Design review of a minibinder against a bacterial DUF2294 family protein

The target was a bacterial protein of the DUF2294 family, and the sequence used may be just one domain of it. The site lay across its beta strands and extended to a neighbouring helix and loops. Every structure and every effect on binding described here was a computational judgement of a modelled interface, and none was measured.

Target sequence: MKKLDPTMAEQVAHAVRVFQEQRTGYSPKAVTVVLSDDTLVVTLHEALSPAEKALSRTPEGAIQVQEYHRQLFRDSVDILRQEIKRITGVAVGEAAAEVETTTGAMVHAFTTGTMVQVFQLARRISMEVWSGNGSGDQPHTAEGLSC

Starting binder, 94 residues: SNEEDLEYNPYSPEDEEKLEVIIEFVKDLAEKRGEGEKGLLILIEVVIIAQKYIPIIDIEDLEKFIEEARKKGLTLEELLEEFKKFIEEAKKKQ

Backbone model:
Amino acid sequence: MKKLDPTMAEQVAHAVRVFQEQRTGYSPKAVTVVLSDDTLVVTLHEALSPAEKALSRTPEGAIQVQEYHRQLFRDSVDILRQEIKRITGVAVGEAAAEVETTTGAMVHAFTTGTMVQVFQLARRISMEVWSGNGSGDQPHTAEGLSC
Amino acid sequence: SNEEDLEYNPYSPEDEEKLEVIIEFVKDLAEKRGEGEKGLLILIEVVIIAQKYIPIIDIEDLEKFIEEARKKGLTLEELLEEFKKFIEEAKKKQ
Repeated sequence: MKKLDPTMAEQVAHAVRVFQEQRTGYSPKAVTVVLSDDTLVVTLHEALSPAEKALSRTPEGAIQVQEYHRQLFRDSVDILRQEIKRITGVAVGEAAAEVETTTGAMVHAFTTGTMVQVFQLARRISMEVWSGNGSGDQPHTAEGLSC
Repeated sequence: SNEEDLEYNPYSPEDEEKLEVIIEFVKDLAEKRGEGEKGLLILIEVVIIAQKYIPIIDIEDLEKFIEEARKKGLTLEELLEEFKKFIEEAKKKQ
């Protein structure tokens, strides 16, 4: 038996994968999500199509692929910010992305610095209420946390 | 056997720990210098480099690298260059 509910990291990875596939028609091999302090880093592994990989074999083609994905990110970043806020409850501040064409890795970085302390506190309070002890006598599912 | 690894996470828990340590350090350095925008771009470059070689990085070596970088007071650009050298040294240990 596997996880009962997806984690926030899995939900973010899924949202990014779906959005990338909808925009490009190509799904990355894997998507990893790391949250460290106030920064959410999403890496899409092997995210370039065979055509894009072929184009990237020349310097001129690699530039074209990189610029295409920068523009795609700029066009989608507000939607991604909204999705990350929906999943995590924390607003995204700065966002940036880059593709590395030799491996096909794409890295998205999102700051949550203005909201990280609030997010961490909210999780702590929910976990205490989740345990069913103490002054917080509310139901176990305050925010749908997986645990 | 059950092979339901998370499709979006090819790293072992130890590899994830290395990534978390690197990310935290770059962000902390950028915040202390008031360089949030540049810090985000440098972070992306560091992660791009690290993602290729994370399995061969020794966590204790990484922690030593970070400690030395803090002592030297590196700029973000200097950190990126020193990190590249660190990766080259890790590759030689293979």

In the starting model, the binder's first helix and following loop met the target's helical E10 and R17 and its strand residues T32 and H45. The binder's second helix lay over target V34, S36, T39 and V41, and its third ran along target E94 to E100. Each trial applied one or two swaps to the running best, initially this design.

Trial 1. E20→D shortened an acidic side chain in the binder's second helix that had rested against target V34 and made a backbone hydrogen bond with S36. Predicted affinity after the swap turned out lower. The variant could not be placed reliably on the target, and the swap was dropped. Aspartate may have been too short to keep those contacts, and it is also less suited to a helix.

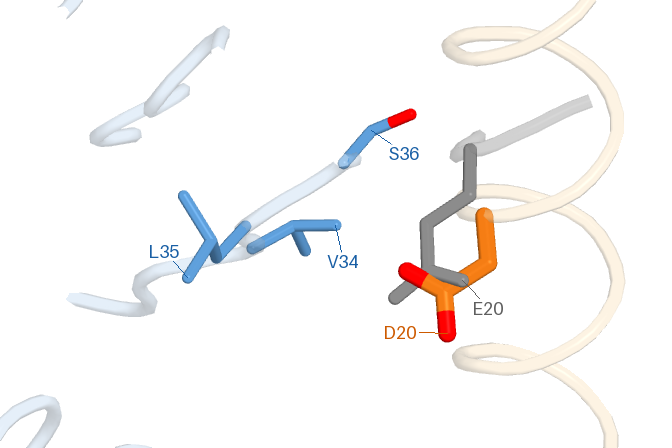
E20→D beside target V34, L35 and S36, with the old side chain gray, the new one orange and the target's residues blue. The close-ups each come from a single predicted structure, whose polar contacts are dashed; the discussion ignores those that don't recur across predictions.

Trial 2. N9→Q lengthened a binder loop residue that had only grazed target T32. The variant's modelled affinity seemed about the same as that of the running best. Q9 lay against target A30 and formed a backbone-to-backbone hydrogen bond with V31, while binder Y8 and Y11 reached target V33 and V34. Binder P10 and I48, however, lost target H45 and E98, respectively. The gains and losses perhaps cancelled, and N9 stayed.

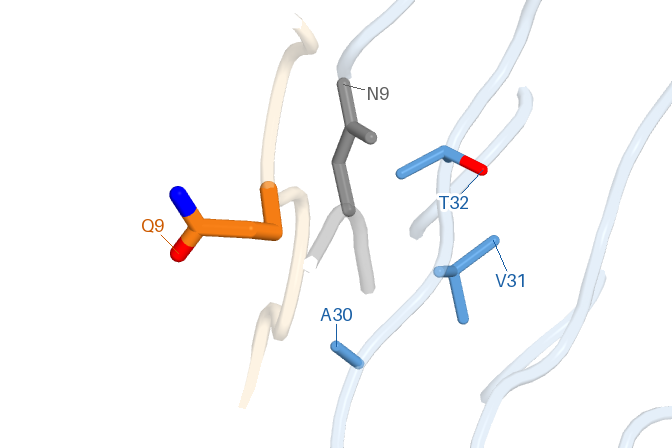
N9→Q beside target A30, V31 and T32.

Trial 3. P10→H replaced a binder loop proline that had sat against target T32 and H45. In the prediction, this binder performed much like the running best. H10 instead touched and hydrogen-bonded to target E10. Binder Y11 left H45, but gained a hydrogen bond to T32 and contact with V34. The loop apparently traded one set of contacts for a comparable one, and the swap was not kept.

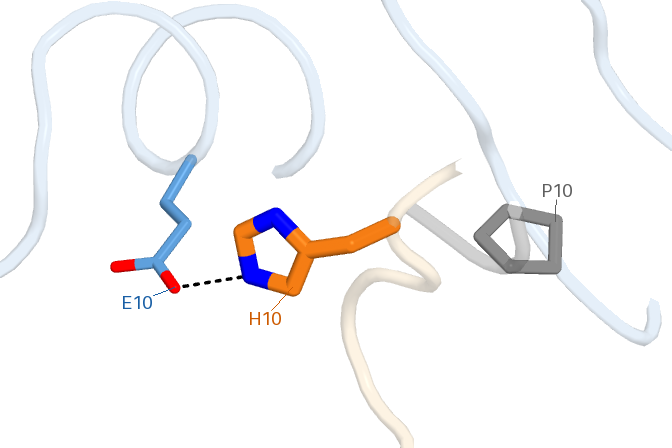
P10→H near target E10, with the old binder laid onto the new pose.

Trial 4. L43→F put an aromatic ring in the binder's third helix, where leucine had lightly brushed target T39 and V41. Per the model, the swap probably impaired recognition of the target. No dependable binding arrangement emerged, so L43 stayed. The rigid ring may have crowded the interface or disturbed the binder's own helices.

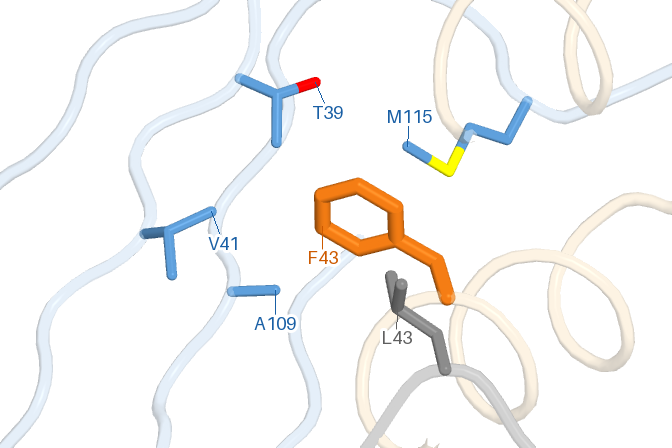
L43→F near target T39, V41, A109 and M115.

Trial 5. Y11→H and V47→D were made together. The binder's loop tyrosine had contacted target T32 and H45, and its third-helix valine had leaned on target V41. Compared with the running best, the variant showed a large loss of predicted affinity. Its position on the target was uncertain, and both swaps were discarded. Burying a charged aspartate against valine would be costly, but the pairing prevented assigning the loss to either swap.

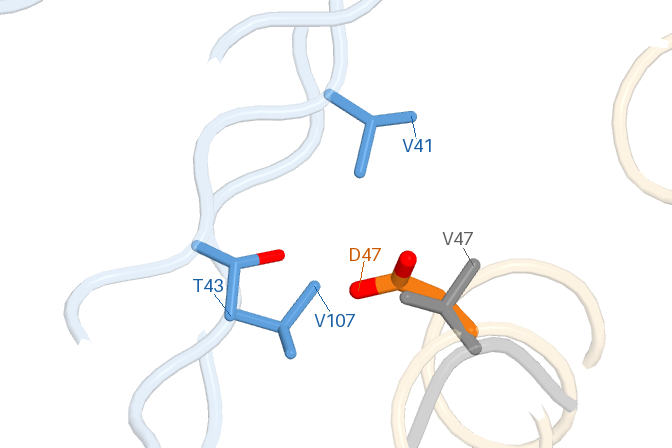
V47→D near target V41, T43 and V107, with the variant laid onto the earlier design's pose.

Trial 6. I23→L was paired with G36→I. Binder I23, in the second helix, had covered target V34, S36, T39 and V41, while G36, in the third, had scarcely reached target E94. Computed affinity came out lower. The model settled on no trustworthy pose, and neither swap was kept. Leucine's different branching might have spoiled a close fit, or isoleucine might have needed room that glycine had left free.

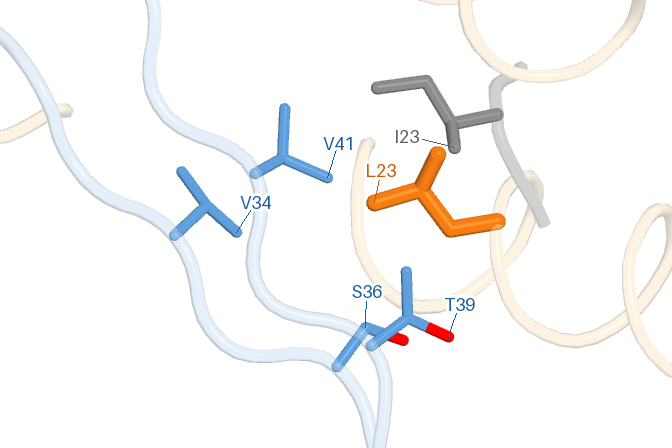
I23→L among target V34, S36, T39 and V41.

Trial 7. E7→K and I48→L were combined. The binder's loop glutamate had formed a salt bridge with target R17, and its third-helix isoleucine had lain against target E98 and E100. The variant's predicted affinity appeared about equal to that of the running best. K7 merely skimmed target R17 and K29 to V31, and L48 kept E100 but not E98. Binder Q51 gained a hydrogen bond to target H45, which Y11 no longer touched. Opposing effects could have been hidden in the pair, which was not adopted.

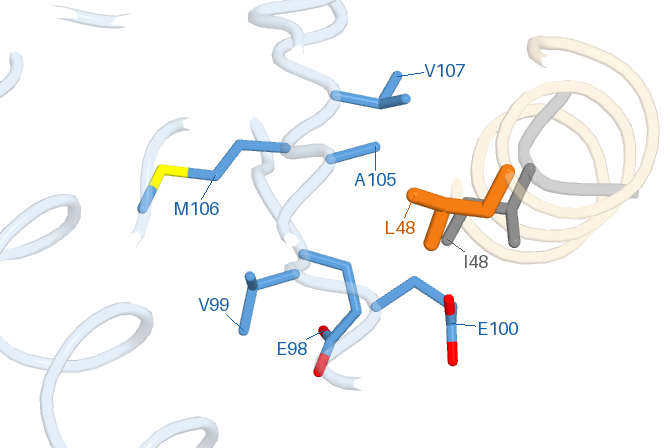
I48→L near target E98, V99, E100 and V107.

Trial 8. E4→H and E20→Y changed a first-helix binder residue with no persistent target contact and the second-helix glutamate that met target V34 and S36. As modelled, this binder roughly matched the running best. H4 grazed target H14 and R17, while Y20 rested on S36 without the hydrogen bond. Binder I44 gained target V116, and E7 lost its salt bridge to R17. New surface contact perhaps made up for the lost polar interactions. Neither swap was retained.

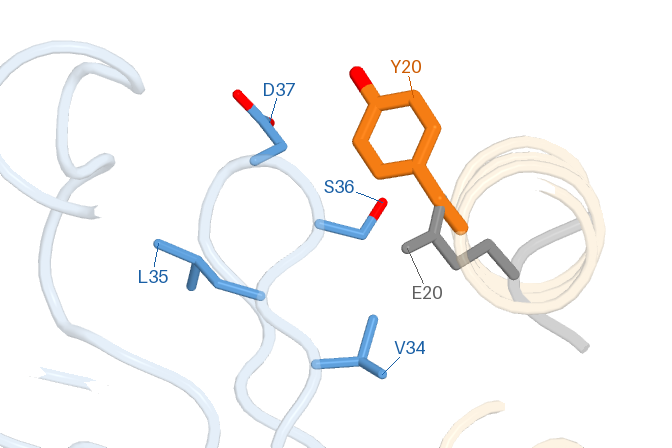
E20→Y beside target V34, L35, S36 and D37.

Trial 9. E20→F and E31→V both altered the binder's second helix. E20 had contacted target V34 and S36, and E31 had sat near the like charges of target D37 and D38. According to the model, the pair probably left recognition intact. F20 spread over V34, L35 and S36 with a backbone hydrogen bond to S36, and V31 made no lasting contact. Binder Y8 gained target A9 and N9 bonded to target V31, but K27 lost T39 and I48 lost E98. Those losses may have offset any relief of repulsion, and the running best stood.

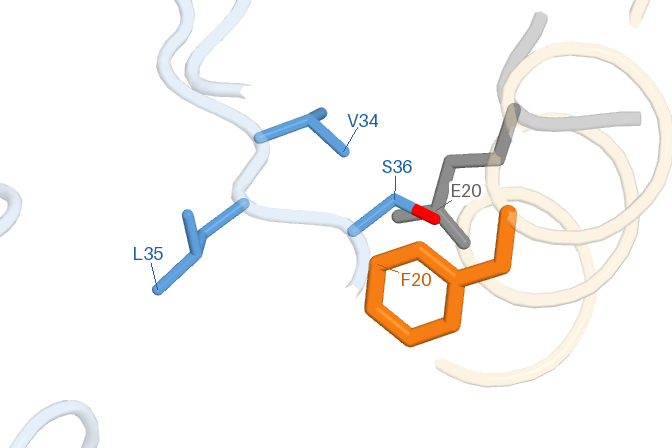
E20→F beside target V34, L35 and S36.

Trial 10. N9→R placed a long, positive side chain at the binder loop position that had grazed target T32. Against the running best, the variant showed essentially no change in predicted affinity. R9 also just brushed T32, although the pose shifted. Binder Y8, I44 and Q51 gained target T32, V116 and T43, respectively, while the E7 salt bridge and the loop's contacts with H45 disappeared. As with glutamine, side-chain identity here seemed to matter little, and N9 remained.

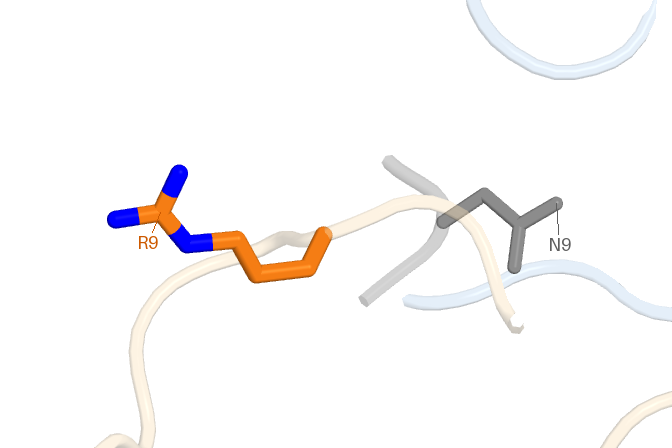
N9→R, with the old binder laid onto the new pose and no target residue close enough to be drawn.

Trial 11. I44→M replaced a branched residue in the binder's third helix that had lain over target A96 and A97. Affinity was computed to be lower after the swap. With no reliable placement of the variant, I44 stayed. Alanines offer a shallow surface, which compact isoleucine may have covered better than long, flexible methionine.

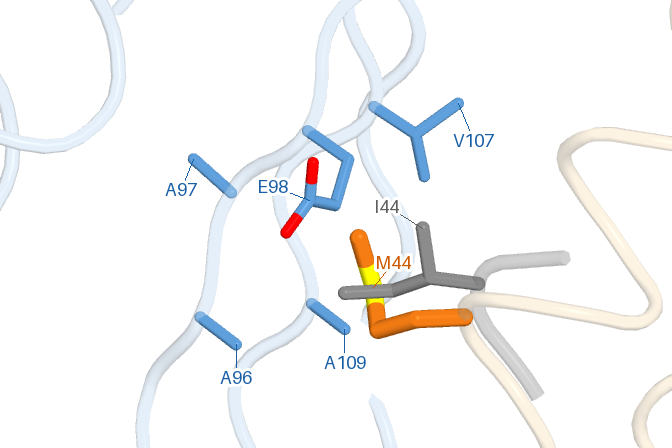
I44→M near target A96, A97, E98, V107 and A109.

Trial 12. I48→L was made alone, at the binder position touching target E98 and E100. The variant's predicted affinity was higher than that of the running best, which it replaced. L48 touched the same two residues, so the contacts did not explain the gain. Leucine may have fitted their aliphatic stems better or steadied the helix. In hindsight, E7→K may have masked this benefit in trial 7.

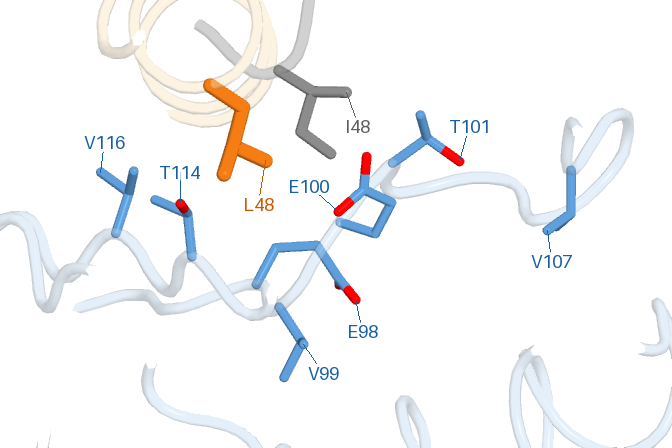
I48→L near target E98, E100, T114 and V116.

Trial 13. Y11→L and E37→R were added to the L48 design. Binder Y11 had contacted target T32 and H45, while E37, in the third helix, had no stable contact in that model. This binder was predicted to outperform the running best, and both swaps were carried forward. The pose shifted, with L11 keeping only T32 and R37 lightly touching target E94 to A96. Binder Y8 moved from target A30 onto A9, E10 and A13, and P10 left T32. A reseated loop or a positive charge near E94 could have helped, but neither swap was tested alone.

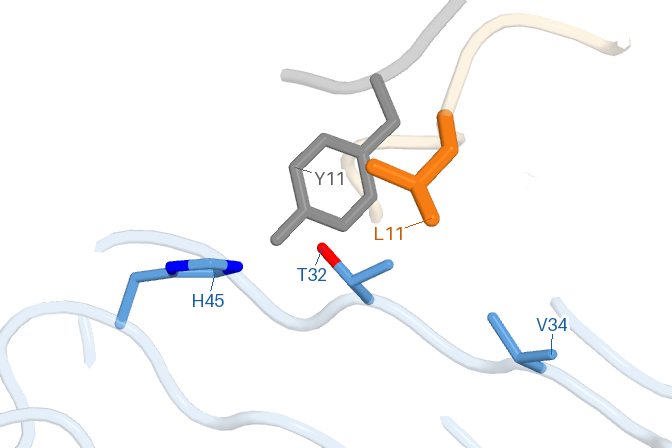
Y11→L near target T32, V34 and H45.

Trial 14. Y8→L removed the binder loop's aromatic ring that now contacted target A9, E10, A13 and V33. The model indicated that the swap probably weakened recognition. L8 reached the same residues, and a like-charge approach between binder E45 and target E98 even disappeared, so the contacts did not account for the loss. Tyrosine perhaps filled the space between helix and strand more fully, and it was retained.

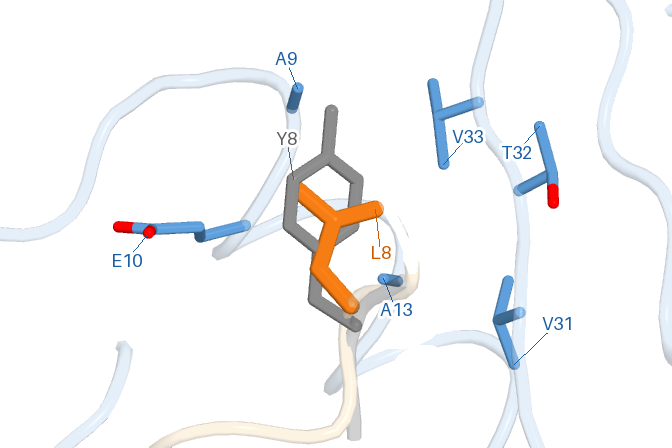
Y8→L among target A9, E10, A13 and V33.

Trial 15. E20→K reversed the charge of the binder residue whose remaining contact was its backbone hydrogen bond with target S36. Relative to the running best, the variant showed a gain in predicted affinity, and the swap was kept. K20 lay along V34 and S36, and binder Y8 gained target T32. Lysine's long stem probably supplied the reach that aspartate had lacked. Its charge may also have suited nearby target D37 and D38 better than glutamate or the neutral aromatics, although no salt bridge appeared.

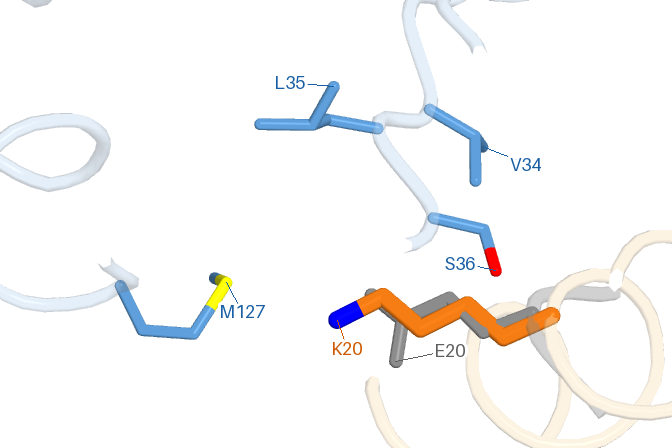
E20→K near target V34, L35, S36 and M127.

The best design overall carried Y11→L, E20→K, E37→R and I48→L. It was predicted to bind far better than the start, with a confidently modelled interface.

Final binder: SNEEDLEYNPLSPEDEEKLKVIIEFVKDLAEKRGEGRKGLLILIEVVLIAQKYIPIIDIEDLEKFIEEARKKGLTLEELLEEFKKFIEEAKKKQ

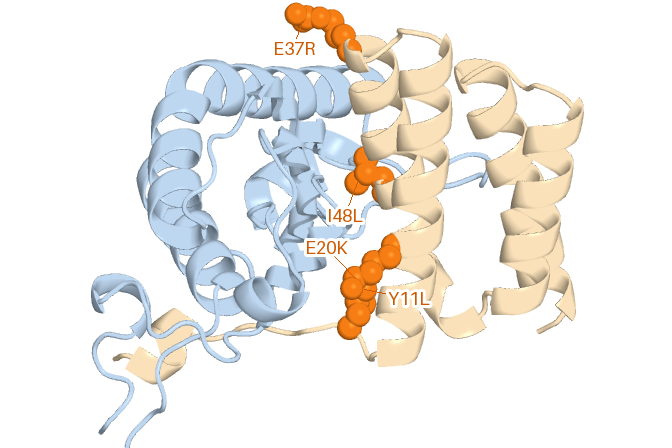
The whole final complex, with the target pale blue, the binder pale orange and the side chains that differ from the start as orange spheres.

Taken together, the predictions favored close-fitting aliphatic side chains across the target's strands. In the final model, binder L19 and I23 covered target V34 to V41, while L40, L43, I44, V47 and L48 covered a patch including V41, A96, V116 and V118. Leucine was preferred to isoleucine at binder position 48, tyrosine to leucine at 8, and lysine to glutamate at 20. Binder L11 and R37 were supported only as a pair. Polar contacts completed the interface, with binder N9 bonding through its backbone to target V31, K27 hydrogen-bonding to Q120, Q51 to T43, and K52 forming a salt bridge with E100. Binder positions 9 and 10 tolerated the swaps tried. The predictions argued against aspartate at 20, leucine at 8, phenylalanine at 43 and methionine at 44, and against the combinations of I23→L with G36→I and, most strongly, Y11→H with V47→D.